The target is the bacterial Holliday junction branch migration complex subunit RuvA, with the sequence: MIDFVEGELAAFSPTHLVVNVGGIGLHLSIPLSSFDTSKQQGERVRYLTHLHVREDIFALYGFATEAERALFRMLIGVSGIGPPMAQKVLSGISLGDFVDLLETGDAKGLTRIKGIGTKTAQRLVLELKDRVGDIAAGDRSNGKPDSEPSSIVGEATAALIGLGSNPGQARRIVEQVAENGDLTVEEIIKEALRNI

The starting binder is an antibody Fv, with VH and VL each numbered sequentially: VH: QVQLVQSGAEVKKPGASVKVSCKASGYTFTNSVINWMRQAPGQGLEWMGWILVKYGIDTYADKFQGRVTFTLDTSISTAYMELSRLRSDDTAVYYCARQRLGPKTTSALDIWGQGTLVTVSS VL: DVVMTQSPLSLPVTLGQPASISCRSSQSLLDDDGKNPLHWYLQKPGQSPQLLIYEAKNRYSGVPDRFSGSGSGTDFTLKISRVEAEDVGVYYCMQNSNVSITFGQGTKLEIK

All structures and outcomes described here are computed, not measured, and real binding may differ.

The first round makes the edit VL D31R, with which the binder likely ranks above the starting design. In CDR-L1, Asp31 rests against RuvA Pro167, while the longer arginine also reaches Asn166. The pose shifts, bringing VH Tyr27 and Arg98 to RuvA Asp134, and VH Arg100 to the backbone of RuvA Asp130. Removing one of three consecutive aspartates may be what helps, although the rearrangement obscures the cause. This variant becomes the current lead.

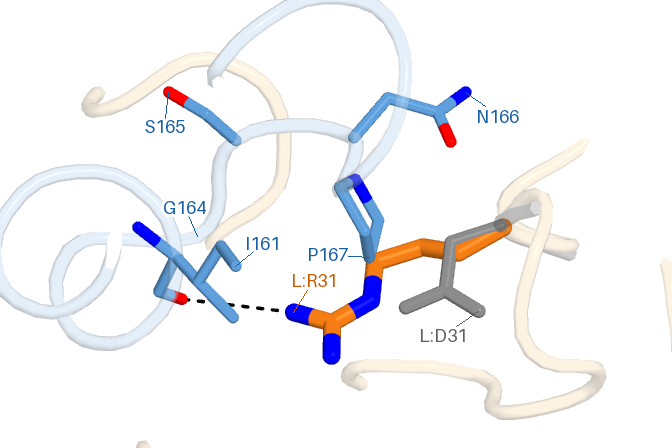
VL D31R is shown with the old side chain in gray, the new one in orange, and RuvA Ile161 and Gly164 to Pro167 in blue. Here and below, any dashes link polar atoms that lie close in one sampled model; the text counts only contacts that most of the models share.

After the paired edits VL R31Q and D32N, predicted binding deteriorates. Gln31 keeps the packing against RuvA Asn166 and Pro167 and adds a hydrogen bond to the Gly164 backbone. VL Asn32, like the aspartate it replaces, hydrogen bonds to RuvA Asn166 and Gly168, but it no longer packs against Asn166. These small differences do not clearly explain the loss, and neither edit can be blamed alone. Both are dropped.

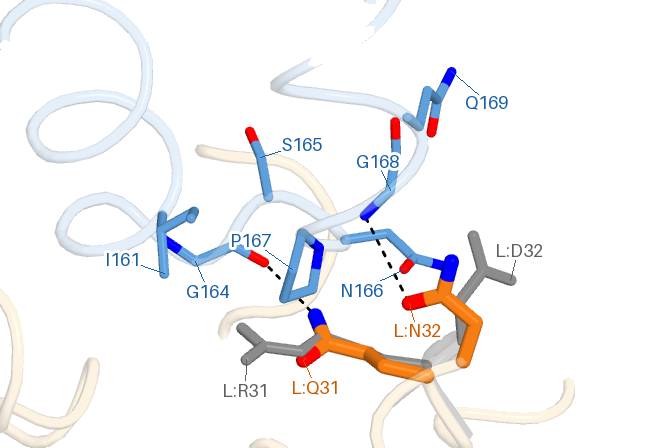
VL R31Q and D32N are shown with RuvA Ile161 and Gly164 to Gln169.

Against RuvA, VH Q99D together with VL D33E is expected to make for a far worse binder. In the current lead, VH Gln99 of CDR-H3 hydrogen bonds to the backbone of RuvA Gly162, and VL Asp33 lies against RuvA Pro167. Aspartate is shorter than glutamine and lacks its amide donor, so it may be unable to keep that bond. However, the variant cannot be placed reliably on the target, and either edit could be responsible. Neither is kept.

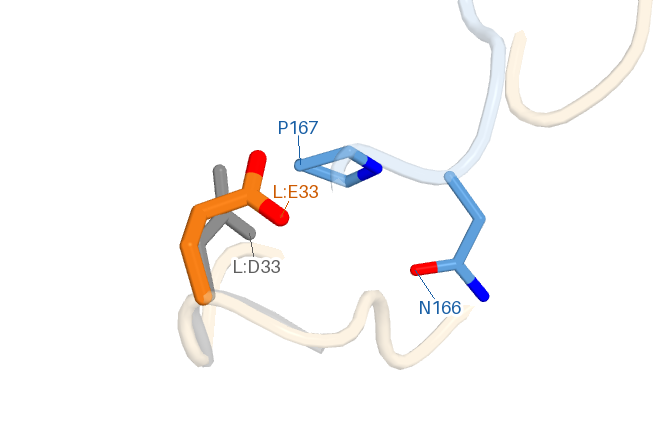
VL D33E is shown with RuvA Asn166 and Pro167.

The VH I57E variant shows much poorer predicted binding and is set aside. Ile57, in CDR-H2, packs against Glu186, Ile189 and Lys190 on a RuvA helix. Glutamate retains only the Lys190 contact, and the binder shifts, losing its contacts with RuvA Asp130 and Asp134. A carboxylate is probably ill suited to a site between a hydrophobic isoleucine and another acid, even with a lysine nearby.

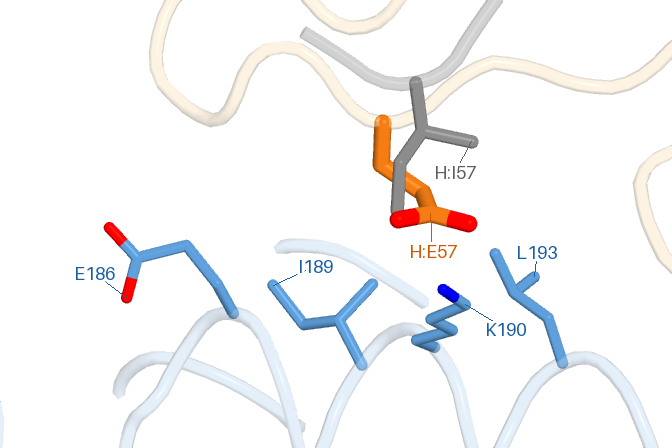
VH I57E is shown with RuvA Glu186, Ile189, Lys190 and Leu193.

VH R100L, within CDR-H3, has a neutral influence on modelled binding. Arg100 forms a salt bridge with RuvA Asp134 and a hydrogen bond to the Asp130 backbone, whereas leucine finds no lasting partner. As the pose moves, VH Tyr27 and Arg98 also leave Asp134, and VL Arg31 leaves RuvA Asn166. Since so much is lost at no evident cost, this acidic patch probably contributes little. The current lead keeps its arginine.

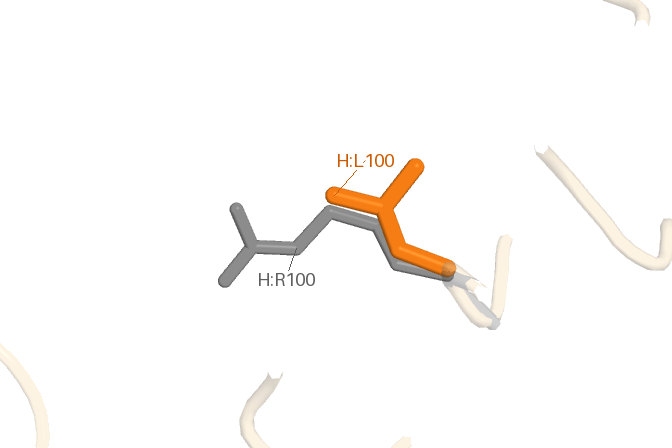
VH R100L is shown with no RuvA residue close enough to draw.

Introduced into the current lead, VL I101Y produces a gain in predicted binding. Ile101, in CDR-L3, has no consistent contact with the target. Tyrosine reaches RuvA Leu163, packing against it and hydrogen bonding to its backbone. The gain plausibly comes from giving an idle position both a ring for packing and a polar tip. The edit is carried forward.

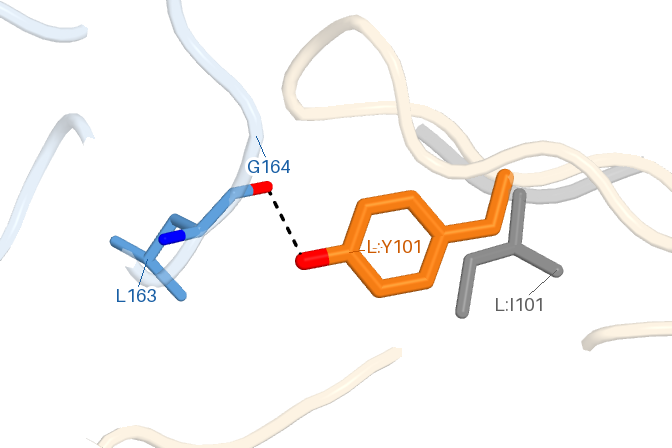
VL I101Y is shown with RuvA Leu163 and Gly164.

With VL V99M, the binder likely ranks alongside the current lead. Val99, also in CDR-L3, touches RuvA Leu193, and the longer, flexible methionine adds Leu160, Leu163 and Ser165. Meanwhile, VH Trp50 loses its own contact with Leu193, so the new packing may merely replace the old. Valine stays.

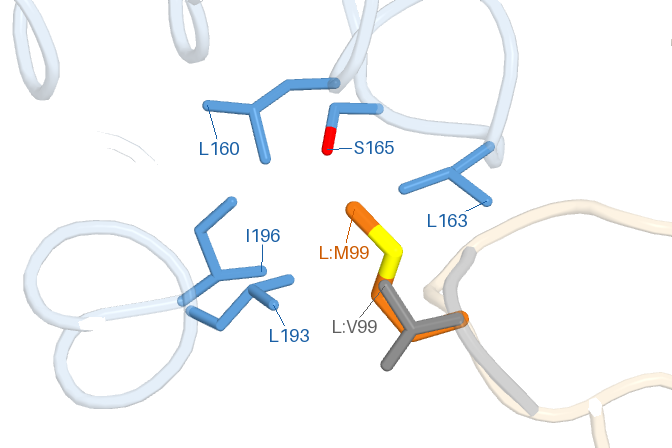
VL V99M is shown with RuvA Leu160, Leu163, Ser165, Leu193 and Ile196.

After VL D32L, computed binding deteriorates sharply. Asp32 packs against RuvA Asn166, bonds to it through its own backbone, and also hydrogen bonds to the backbone of RuvA Gly168. Leucine only grazes Asn166, the pose changes, and VL Asp33 parts from RuvA Pro167. This site at the start of a helix seems to suit a small hydrogen bond acceptor, a role leucine cannot fill. The edit is discarded.

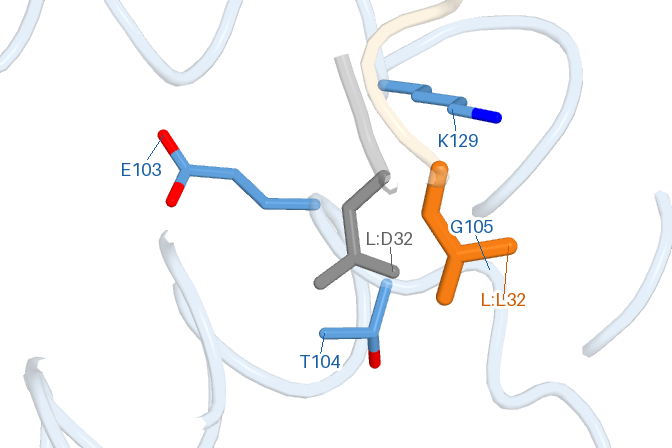
VL D32L is shown in the variant's pose with RuvA Glu103, Thr104, Gly105 and Lys129.

Against RuvA, VH K104P with VL R31F makes for an essentially unchanged binder in the prediction. In CDR-H3, Lys104 has no stable contact, while proline meets RuvA Pro14 in a shifted pose. VL Arg31, which in the current lead hydrogen bonds to the RuvA Ile161 backbone, gives way to a ring lying along Gly164 to Pro167. Broader packing may offset the lost bond, though the two edits could also cancel. Neither is adopted.

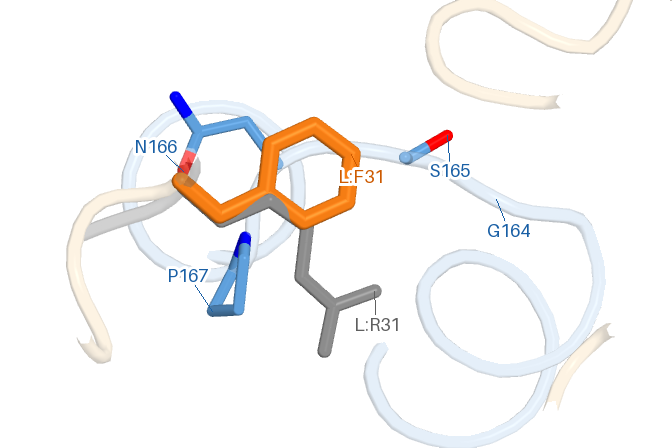
VL R31F is shown with RuvA Gly164, Ser165, Asn166 and Pro167.

The VH Y55I variant shows far poorer modelled binding. Tyr55, in CDR-H2, hydrogen bonds to RuvA Glu155 while covering Val185, Glu186 and Ile189. Isoleucine keeps only Glu186 and Ile189, and VH Trp50 loses RuvA Leu193. Hydrophobicity alone appears insufficient here without the reach and hydroxyl of tyrosine, which is retained.

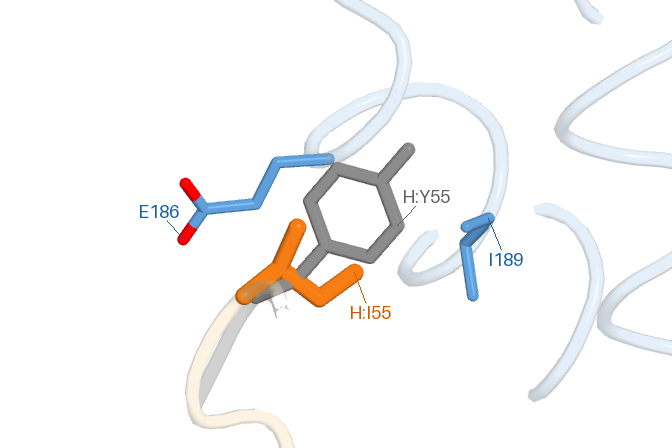
VH Y55I is shown with RuvA Glu186 and Ile189.

Combining VH Y55H with the reversion VL Y101I is predicted to disfavor binding. Histidine preserves the packing of Tyr55 and hydrogen bonds to both Glu155 and Glu186 of RuvA. VL Ile101 gives up the packing and backbone bond at RuvA Leu163. Because it undoes an earlier gain, the reversion could account for the loss, leaving the effect of histidine uncertain. The current lead keeps both tyrosines.

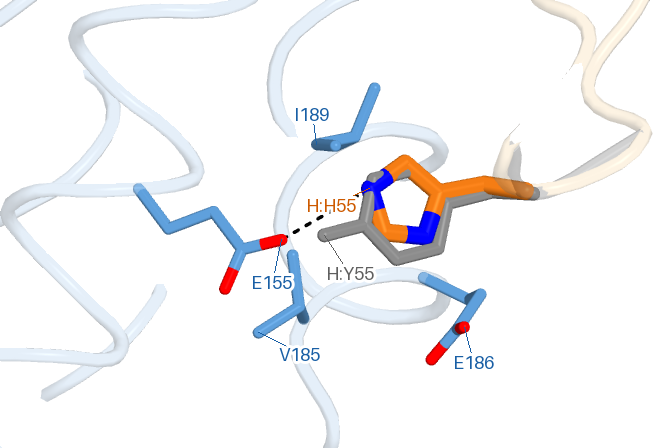
VH Y55H is shown with RuvA Glu155, Val185, Glu186 and Ile189.

Introduced together into the current lead, VL P37L and S100R produce a gain in computed binding. Pro37, in CDR-L1, makes no steady contact, but leucine settles against RuvA Gly164, whose lack of a side chain leaves the backbone accessible. Neither serine nor arginine at VL position 100, in CDR-L3, engages the target consistently. The leucine contact is the visible change, but this round does not separate the two edits. Both are carried forward.

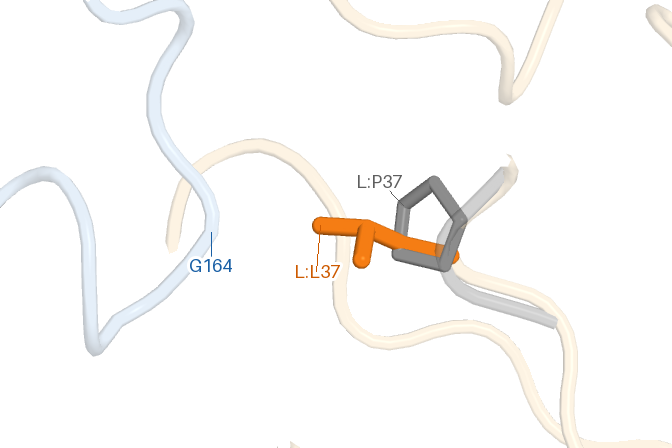
VL P37L is shown with RuvA Gly164.

With VL D32R, the binder likely ranks below the current lead. Arginine keeps the aspartate's backbone hydrogen bond and packing at RuvA Asn166, but places a positive charge near RuvA Arg172, so repulsion is a plausible cause. Salt bridges from VH Arg98 and Arg100 to RuvA Asp134 appear without making up the difference. Aspartate stays.

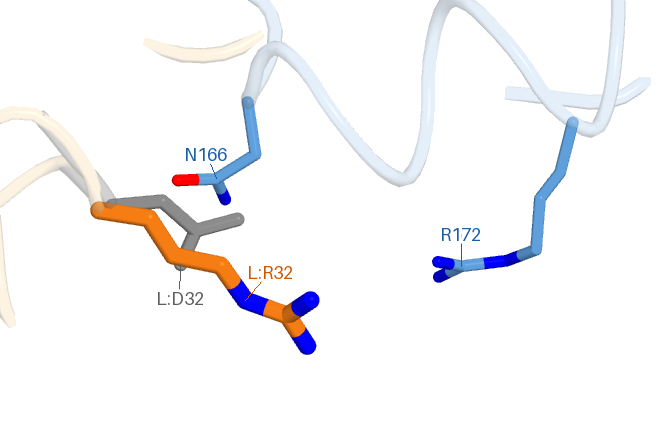
VL D32R is shown with RuvA Asn166 and Arg172.

After VL R31S, predicted binding remains comparable. Arginine's bond to the RuvA Ile161 backbone and its packing on Asn166 are exchanged for a serine hydrogen bond to Asn166. The pose shifts, and VL Asn98 loses its backbone bond with RuvA Gly164. That so small a residue suffices suggests the first round's gain owed more to removing aspartate than to adding arginine. The current lead is unchanged.

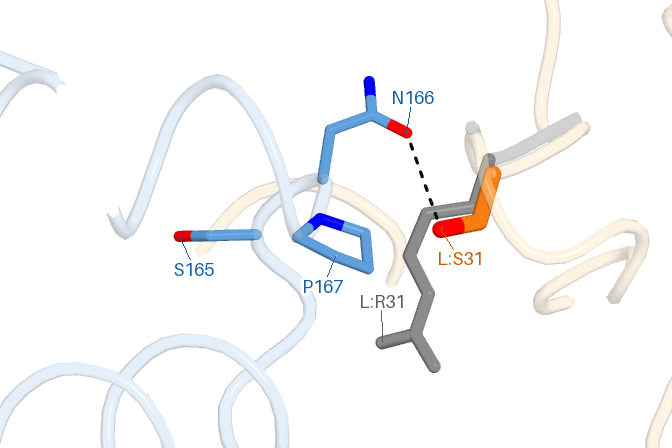
VL R31S is shown with RuvA Ser165, Asn166 and Pro167.

Against RuvA, VH Q99N with VL V99F is expected to make for a worse binder. The shorter asparagine only brushes RuvA Gly162, where glutamine forms a hydrogen bond. Phenylalanine extends valine's packing on RuvA Leu163 and Leu193 to Leu160, Ser165 and Ile196. The pose moves, adding contacts at RuvA Asp130 and Asp134 but breaking the bond from VL Tyr101 to the Leu163 backbone. The lost backbone bonds may outweigh the added contacts, though the edits' shares are unknown. Both are dropped.

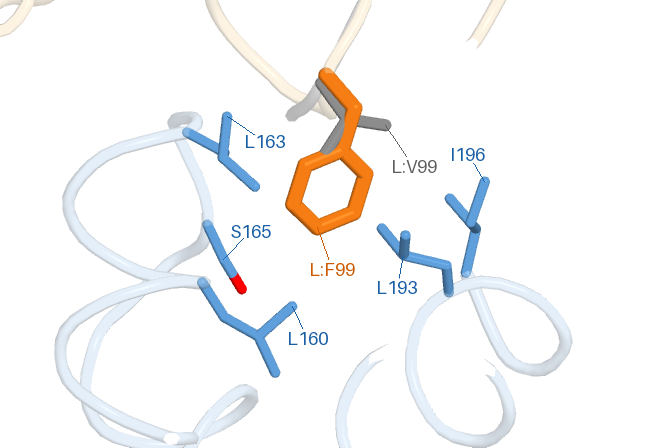
VL V99F is shown with RuvA Leu160, Leu163, Ser165, Leu193 and Ile196.

The best design overall carries VL D31R, P37L, S100R and I101Y. It is predicted to bind far better than the start, with a confidently modelled interface, and its sequence is: VH: QVQLVQSGAEVKKPGASVKVSCKASGYTFTNSVINWMRQAPGQGLEWMGWILVKYGIDTYADKFQGRVTFTLDTSISTAYMELSRLRSDDTAVYYCARQRLGPKTTSALDIWGQGTLVTVSS VL: DVVMTQSPLSLPVTLGQPASISCRSSQSLLRDDGKNLLHWYLQKPGQSPQLLIYEAKNRYSGVPDRFSGSGSGTDFTLKISRVEAEDVGVYYCMQNSNVRYTFGQGTKLEIK

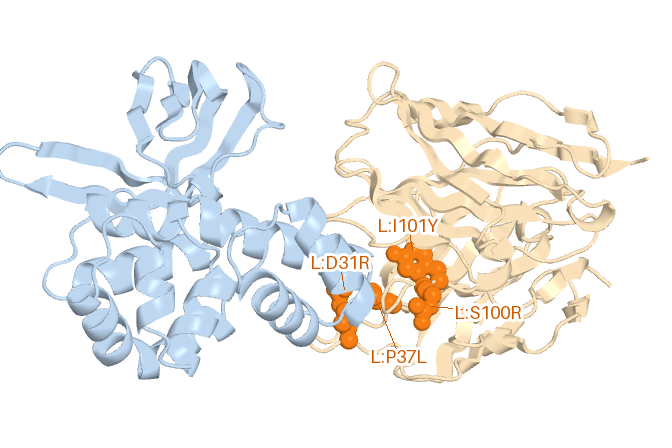
The final complex is shown with RuvA in pale blue, the binder in pale orange, and side chains that differ from the start as orange spheres.

The predictions favor a binder that grips the RuvA backbone from Ile161 to Gly164 and covers the nearby hydrophobic surface. Glutamine at VH 99 and tyrosine at VL 101 have the reach to bond to that backbone, while VL Leu37 rests on Gly164, and VH Trp50 and VL Val99 cover RuvA Leu163 and Leu193. Along the helix bearing RuvA Ile189, the preference is for hydrophobic isoleucine at VH 57 and a ring that can hydrogen bond to RuvA Glu155 at VH 55. Beside RuvA Asn166, VL 32 does best as aspartate, whereas VL 31 accepts arginine or serine and fares less well as aspartate.

The predictions disfavor an acid at VH 57, an aliphatic replacement at VH 55, and leucine or arginine at VL 32. Shortening VH Gln99 also looks risky, although it is tested only alongside other edits. Extra bulk at VL 99 and salt bridges to RuvA Asp134 add contacts without a dependable gain in predicted binding.